Mutating a nanobody against a bacterial PIN domain nuclease

Our target was a bacterial PIN domain nuclease, part of a toxin-antitoxin system. The site was a surface of helices and adjoining loops, mixing hydrophobic and charged residues.

The target sequence was: MKLLLDTHALLWWLDGDERLPEPCRELIGGEGNIVLVSAASAWEITTKARLGKLPGAVAVAADFRKCLATQDFTPLAISLDHAVRAGNLPGPHRDPFDRMLIAQSQAEGVPLISNETLFDQYGIRRVW

The binder began as this 123-residue nanobody: EVQLVESGGGLVQPGGSLTLSCAASGFTLSFFIAAWYRQAPGKKRELVAGITVLSGTEYMDSVKGRFTISRDNAKNSVYLQMNSLRAEDTAVYYCATARNGAGRNVFSNMELWGQGTLVTVSS

Computed backbone of the complex, before any changes:
């Protein structure tokens, strides 16, 4: 199946962090699953690394494409449709990176791996 | 072509220091997890220290405060700084690396191993 990673889920995967639950690790590491990583996550990670907020991610930010290839993850580009959807989402959620992930999960019809329960109000399939 | 090469082992007095190096060739080490293992004669191989893709670190209890794992992405290398060495640290030290896995401990299923470098701590 195809799965979209939340930015934090990607970072916790790369760091072996226990906050990523074992069932999610099995899905992400499972053969036969296509793991999608949004260009929005690339933008968020490179921005935060530049600002000094993710010191461990400097190498990842420097060659994000190669990091994804090594993990056998598939990049997901942002389309005009994704951008229009993200901008038009109702409700109070303000983080533009999160809004893009929600919009892409909707548009591509794929579950989103995320611990953020507030995303449930947008009718996506959230896995945690 | 794809390999890990350890260096820096040798004979050292108790209380001394050594730096082990692990150079990767044929792939970019910075996007893999890496670890140092050691094996003393007649004993099972044990994890000494690990470093994640995001540079999170893990150490076995007996080496905490004495050993430091680090990575130099420009040199495609991982290091183990060993201070305050003891006779019990005598072993062959192996560098190992892997992609992240689904396992309970991310360092437990290493995929590529070096040939090892001998560290002897003796008067």
């Amino acid at each position: 199946m195809k799965l979209l990673l939340d930015t934090h889920a990607l970072l916790w995967w790369l760091d072996g962090d226990e906050r990523l639950p074992e069932p999610c690790r099995e899905l992400i590491g499972g053969e036969g699953n296509i793991v999608l990583v949004s260009a929005a996550s690339a933008w968020e990670i490179t921005t935060k690394a530049r600002l000094g907020k993710l010191p461990g991610a400097v190498a990842v930010a420097a060659d994000f494409r190669k990091c994804l290839a090594t993990q056998d993850f598939t990049p997901l580009a942002i389309s005009l449709d994704h951008a229009v959807r993200a901008g038009n989402l109702p409700g109070p959620h303000r983080d533009p990176f999160d809004r893009m992930l929600i919009a892409q999960s909707q548009a591509e019809g794929v579950p989103l791996i995320s611990n953020e329960t507030l995303f449930d109000q947008y009718g996506i399939r959230r896995v945690w | 072509e794809v390999q890990l090469v350890e260096s820096g082992g040798g004979l050292v007095q108790p209380g001394g220091s050594l730096t082990l190096s692990c150079a990767a060739s044929g792939f970019t080490l910075s996007f893999f997890i890496a670890a140092w293992y050691r094996q003393a004669p007649g004993k099972k191989r044990e994890l000494v220290a690990g470093i994640t893709v995001l540079s999170g670190t893990e150490y076995m209890d007996s080496v905490k405060g004495r050993f430091t794992i680090s990575r130099d992405n420009a040199k495609n290398s991982v290091y183990l700084q060993m201070n305050s060495l003891r006779a019990e640290d005598t072993a062959v030290y192996y560098c190992a690396t892997a992609r992240n896995g689904a396992g309970r401990n991310v360092f437990s299923n290493m995929e590529l191993w070096g040939q090892g470098t001998l560290v002897t701590v003796s008067s």

All the structures and binding outcomes here were computed, and none was measured. Numbering runs sequentially along each chain, not by an antibody scheme. A script chose the mutations, always in the binder and always on the running best.

Round one made T28->E and F31->V in CDR1. T28 had hydrogen-bonded to target K66, while F31 lay against target A59, D63, K66, C67 and T70. Relative to the start, the pair was predicted to be neutral for binding, and was dropped. E28 formed a salt bridge with K66, and binder R99 gained one with target D72, but V31 reached only C67 and T70. Gains and losses may have cancelled.

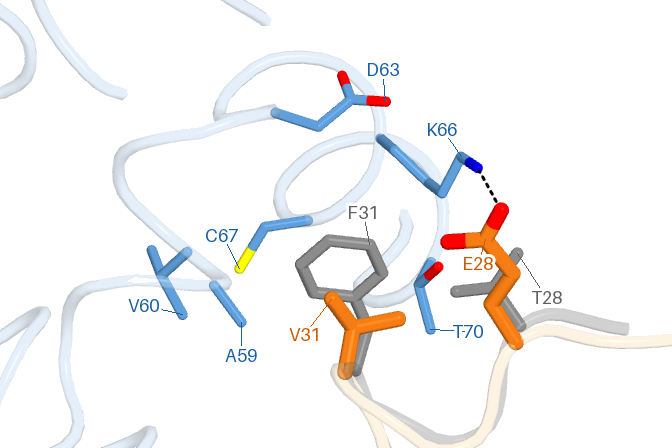
F31->V and T28->E near target K66, C67 and T70, with old side chains gray, new ones orange and target residues blue. These views use one predicted model apiece and draw its polar contacts as dashes; only those that persist from model to model count as bonds in the text.

Round two tried V53->P in CDR2 and N100->M in CDR3. V53 had shared a backbone hydrogen bond with target L14, and N100 had bonded to the backbone of target W13. Predicted binding increased, and this became the running best. Those bonds went, but P53 still touched L14, M100 spread over target W13, L14 and G16, and the backbone of binder A102 bonded to target R25. Broader nonpolar contact may have helped, though neither mutation was tested alone.

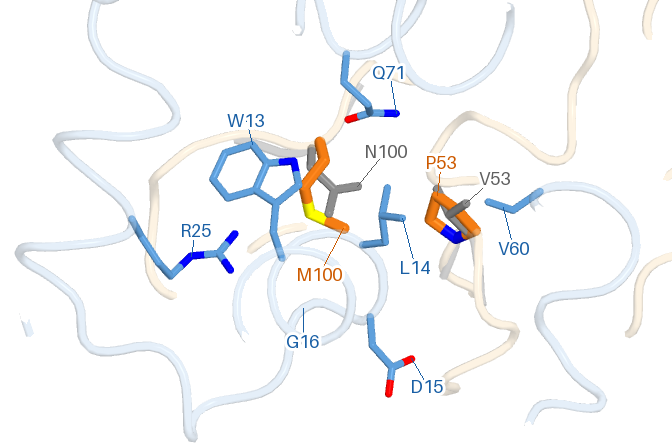
N100->M and V53->P near target W13, L14 and G16.

Round three brought F31->M and A102->D. F31 had rested on the target patch around V60 and C67, and A102 had its bond to target R25. With these mutations, modelled binding appeared diminished, so neither stayed. M31 preserved the contacts, whereas D102 lost the bond and only grazed the target. An acid near target E26 may have been unwelcome.

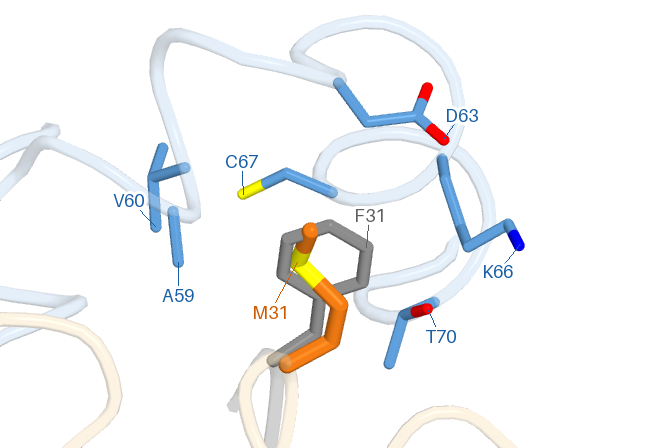
F31->M near target V60, K66 and C67.

Round four combined F31->R, P53->A and G101->Q. F31 had occupied that same patch, P53 had touched target L14, and the G101 backbone had bonded to target R25. In a phrase, the prediction was far worse, and the set was discarded. No reliable bound arrangement emerged, so contacts could not explain it.

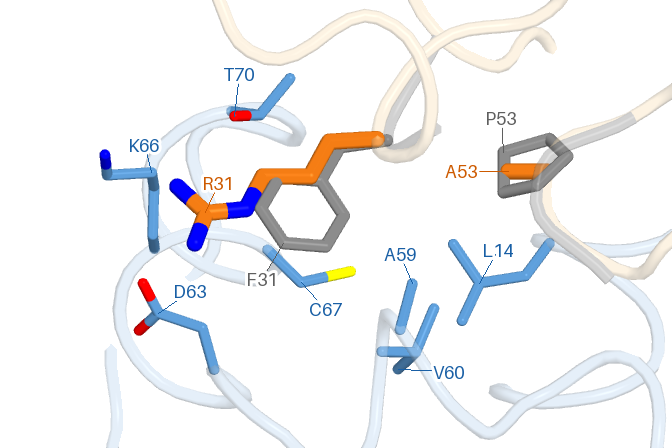
F31->R and P53->A, overlaid on the earlier pose, near target L14 and C67.

Round five made F31->L, R99->K and A102->P. F31 and R99 had both touched target T70, and A102 had bonded to target R25. Against the running best, the expected effect on binding was neutral, and nothing was kept. L31 covered less surface, K99 formed a salt bridge with target D72, and P102 added contact around R25, perhaps an even trade.

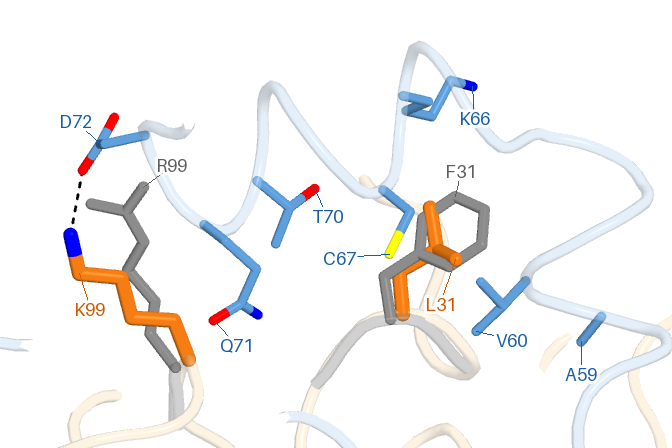
F31->L and R99->K near target C67, T70 and D72.

Round six tried G56->S and S108->G. Binder G56 had hydrogen-bonded through its backbone to target D15, while S108 had no lasting contact. The computed change in binding was an increase, and both were carried forward. S56 now bonded to D15 through its side chain, and G108 made no steady contact. A hydroxyl suits a carboxylate, though an indirect effect of the glycine remained possible.

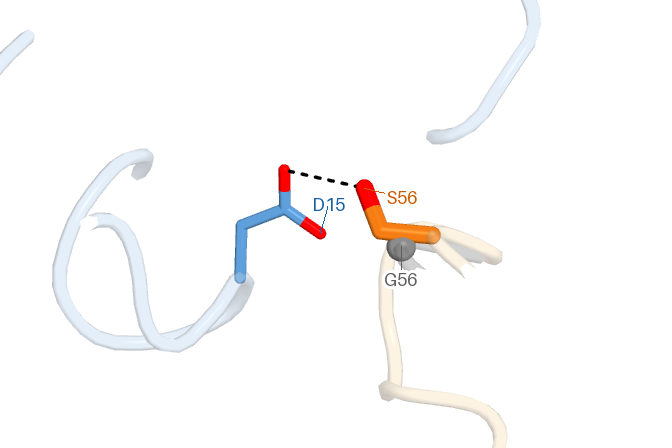
Binder G56->S beside target D15.

Round seven brought S30->A, F32->Y and A102->P. S30 had grazed target A59, F32 had leaned on target T70, and A102 had bonded to target R25. With these present, predicted binding appeared enhanced, giving a new running best. A30 and Y32 contacted much what their predecessors had, while P102 kept the bond and nestled against target W13, R25, E26 and G29. Its rigid ring plausibly helped, but was never tested alone.

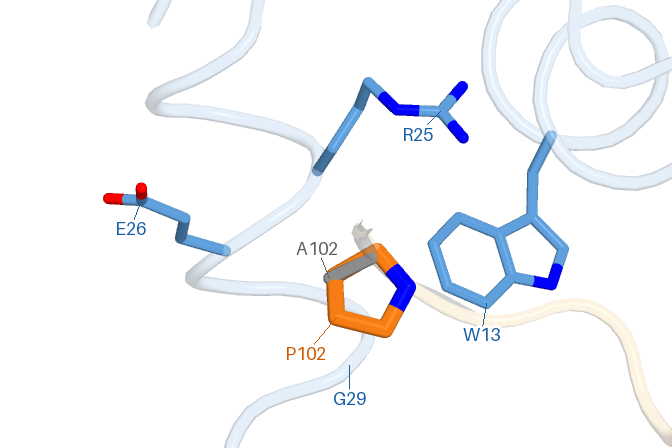
A102->P near target W13, R25, E26 and G29.

Round eight paired T52->H with M100->R. T52 had hydrogen-bonded to target D15, and M100 had covered target W13 and G16. Summed up briefly, the prediction was much worse, and the pair was rejected. H52 touched D15 without the bond, and R100, although bonded to the W13 backbone, put positive charge near target R25. Both the lost bond and the repulsion probably mattered.

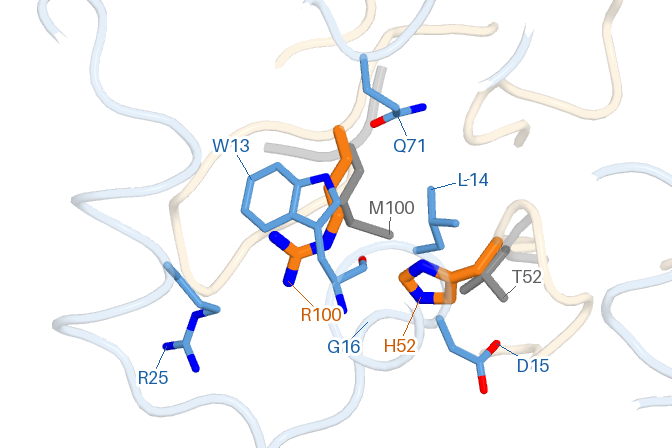
M100->R and T52->H near target W13, D15 and R25.

Round nine made Y32->S and S56->R. Y32 had rested on target T70, and S56 had bonded to target D15. These were predicted to be detrimental to binding, so the running best stood. S32 scarcely reached T70, and R56 bonded to the backbone of target D15 and G16 without forming a salt bridge. Losing either the aromatic ring or the serine's bond could have been the cost.

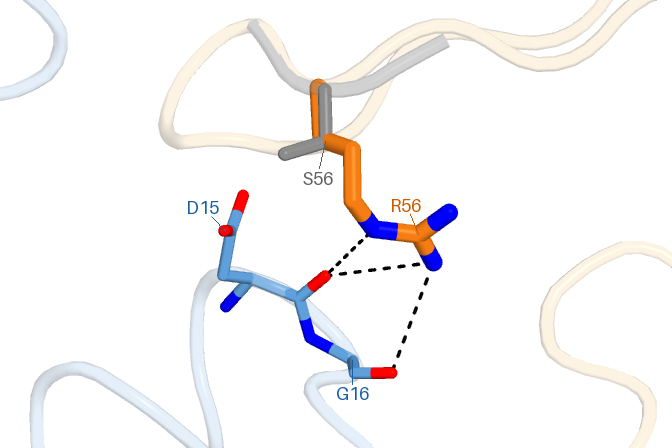
S56->R near target D15 and G16.

Round ten tried L54->Y and R99->N. L54 had sat among target L11, L14, D15 and A57, while R99 touched target T70 and paired with target D72. Computed binding fell steeply, and neither was retained. The complex was too uncertain to interpret, so crowding by tyrosine and a lost salt bridge were only guesses.

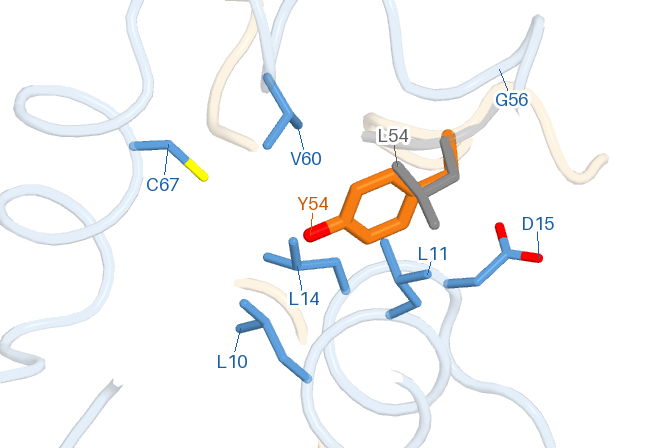
L54->Y, overlaid on the earlier pose, near target L11, L14 and D15.

Round eleven combined F31->M, Y32->H and G101->E. F31 had covered the patch around target C67, Y32 had touched target T70, and G101 had brushed target W13. With these in place, predicted binding appeared greatly diminished, and they were set aside. The binder could not be placed with confidence, leaving the cause open.

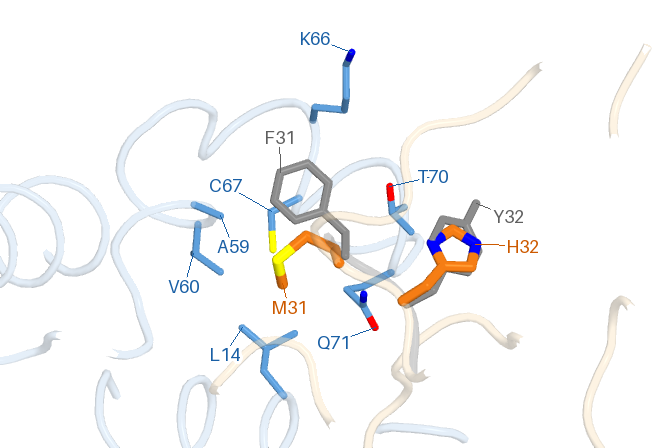
F31->M and Y32->H, overlaid on the earlier pose, near target C67 and T70.

Round twelve brought L54->I, S56->G and M100->G. The old residues had engaged target L11 and L14, D15, and W13, respectively. My summary of this prediction was far worse, and none survived. I54 lost L11 and L14, and the glycines hardly met the target. New bonds from binder I54 and S55 to D15 apparently could not replace the missing side-chain contacts.

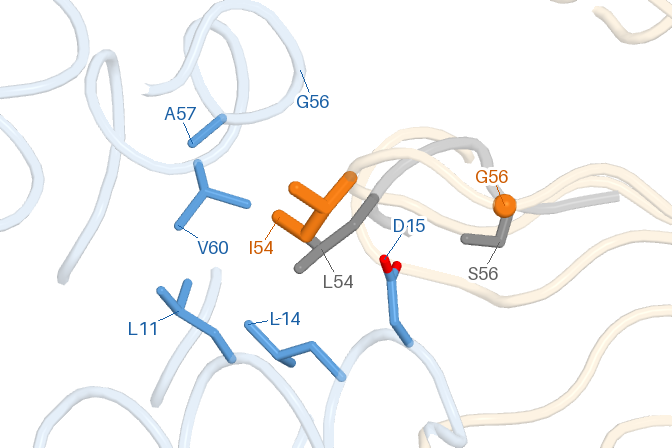
L54->I and S56->G near target L11, L14 and D15.

Round thirteen made T52->H, S55->F and M100->L. T52 had bonded to target D15, S55 had skimmed it, and M100 had lain over target W13 and G16. Relative to the running best, the set was expected to weaken binding, and was dropped. F55 reached target G56, and L100 touched target W13 and L14. However, H52 again lacked the D15 bond and binder P102 lost hold of target R25, which may have outweighed those gains.

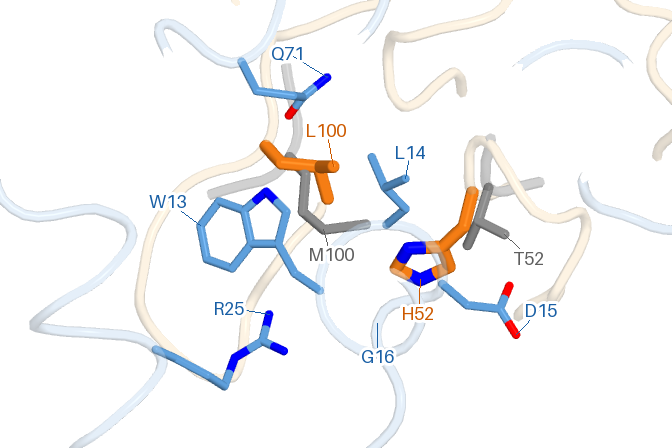
M100->L and T52->H near target W13, L14 and D15.

Round fourteen paired F31->L with V106->I. F31 had spanned target A59, V60, K66, C67 and T70, and V106 had touched target G16. Predicted binding was essentially unchanged, as was the choice of running best. L31 held V60, K66 and C67, and I106 still met G16, suggesting that these hydrophobic substitutes preserved enough contact.

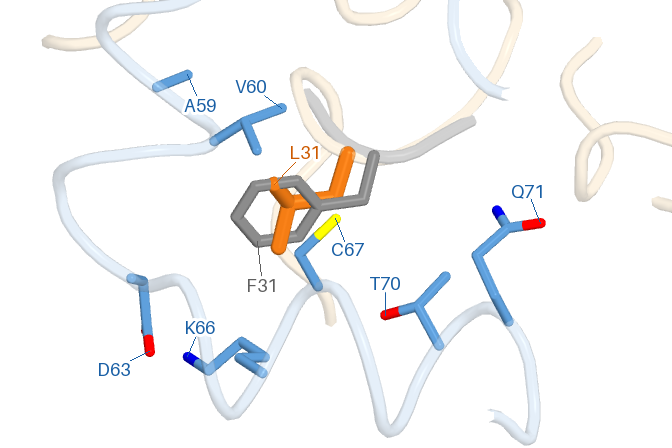
F31->L near target V60, K66 and C67.

Round fifteen tried F31->L, P53->I and S55->G. F31 had filled its usual patch, while P53 lightly touched target L14 and G56, and S55 target D15. With these mutations, modelled binding appeared about the same, and they were not adopted. L31 again covered less, I53 restored the backbone bond with L14, and G55 remained marginal. These positions seemed to allow some latitude.

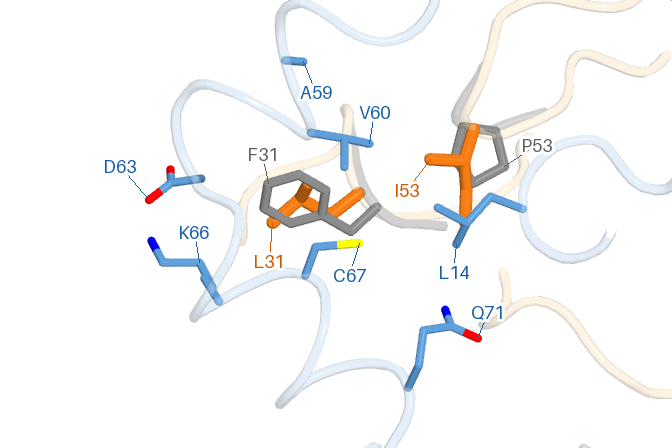
F31->L and P53->I near target L14, V60 and C67.

Round sixteen made P53->F and S56->P. P53 had grazed target L14, and S56 had bonded to target D15. Put briefly, the prediction was far worse, and the running best stayed. F53 reached target L14 and V60, but binder L54 lost L14 and binder F31 lost V60, as though the ring had displaced them. P56, with neither hydroxyl nor backbone NH, could not donate a bond to D15.

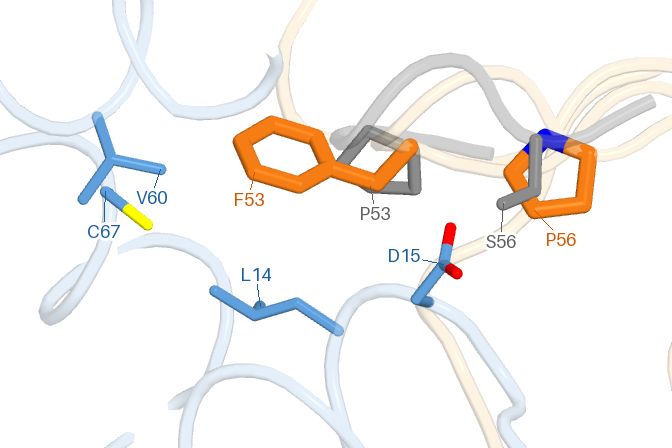
P53->F and S56->P near target L14, D15 and V60.

The overall best thus came from round seven and was predicted to bind far better than the start. It carried S30->A, F32->Y, V53->P, G56->S, N100->M, A102->P and S108->G, and its interface was modelled with confidence.

Its sequence was: EVQLVESGGGLVQPGGSLTLSCAASGFTLAFYIAAWYRQAPGKKRELVAGITPLSSTEYMDSVKGRFTISRDNAKNSVYLQMNSLRAEDTAVYYCATARMGPGRNVFGNMELWGQGTLVTVSS

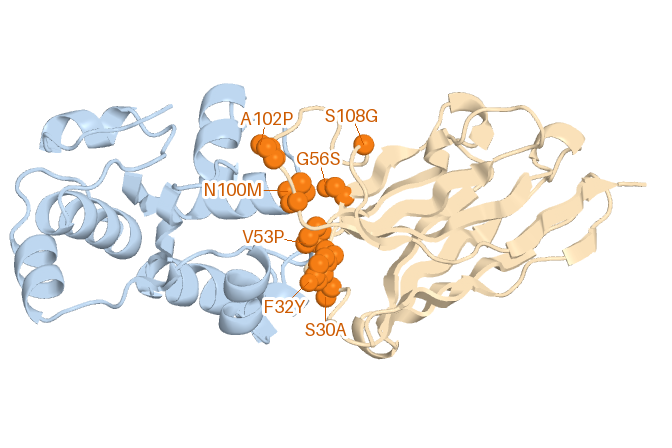
The final complex, with the target pale blue, the binder pale orange and side chains changed from the start as orange spheres.

So what did this target want? In CDR2, the predictions favored small hydroxyl side chains at binder 52 and 56 for target D15, and leucine at 54 against target L11 and L14. In CDR3, they favored methionine at 100 over target W13, proline at 102 beside target R25, a positive charge at 99 near target D72, and valine or isoleucine at 106 on target G16. In CDR1, they favored phenylalanine or leucine at 31 on the patch around target C67, and an aromatic ring at 32 against target T70.

The predictions went against designs with histidine at binder 52, an aromatic ring at 53 or 54, arginine or glycine at 100, an acid at 101 or 102, or a replacement for serine at 56. Because mutations always came in groups, each of these preferences remained an inference.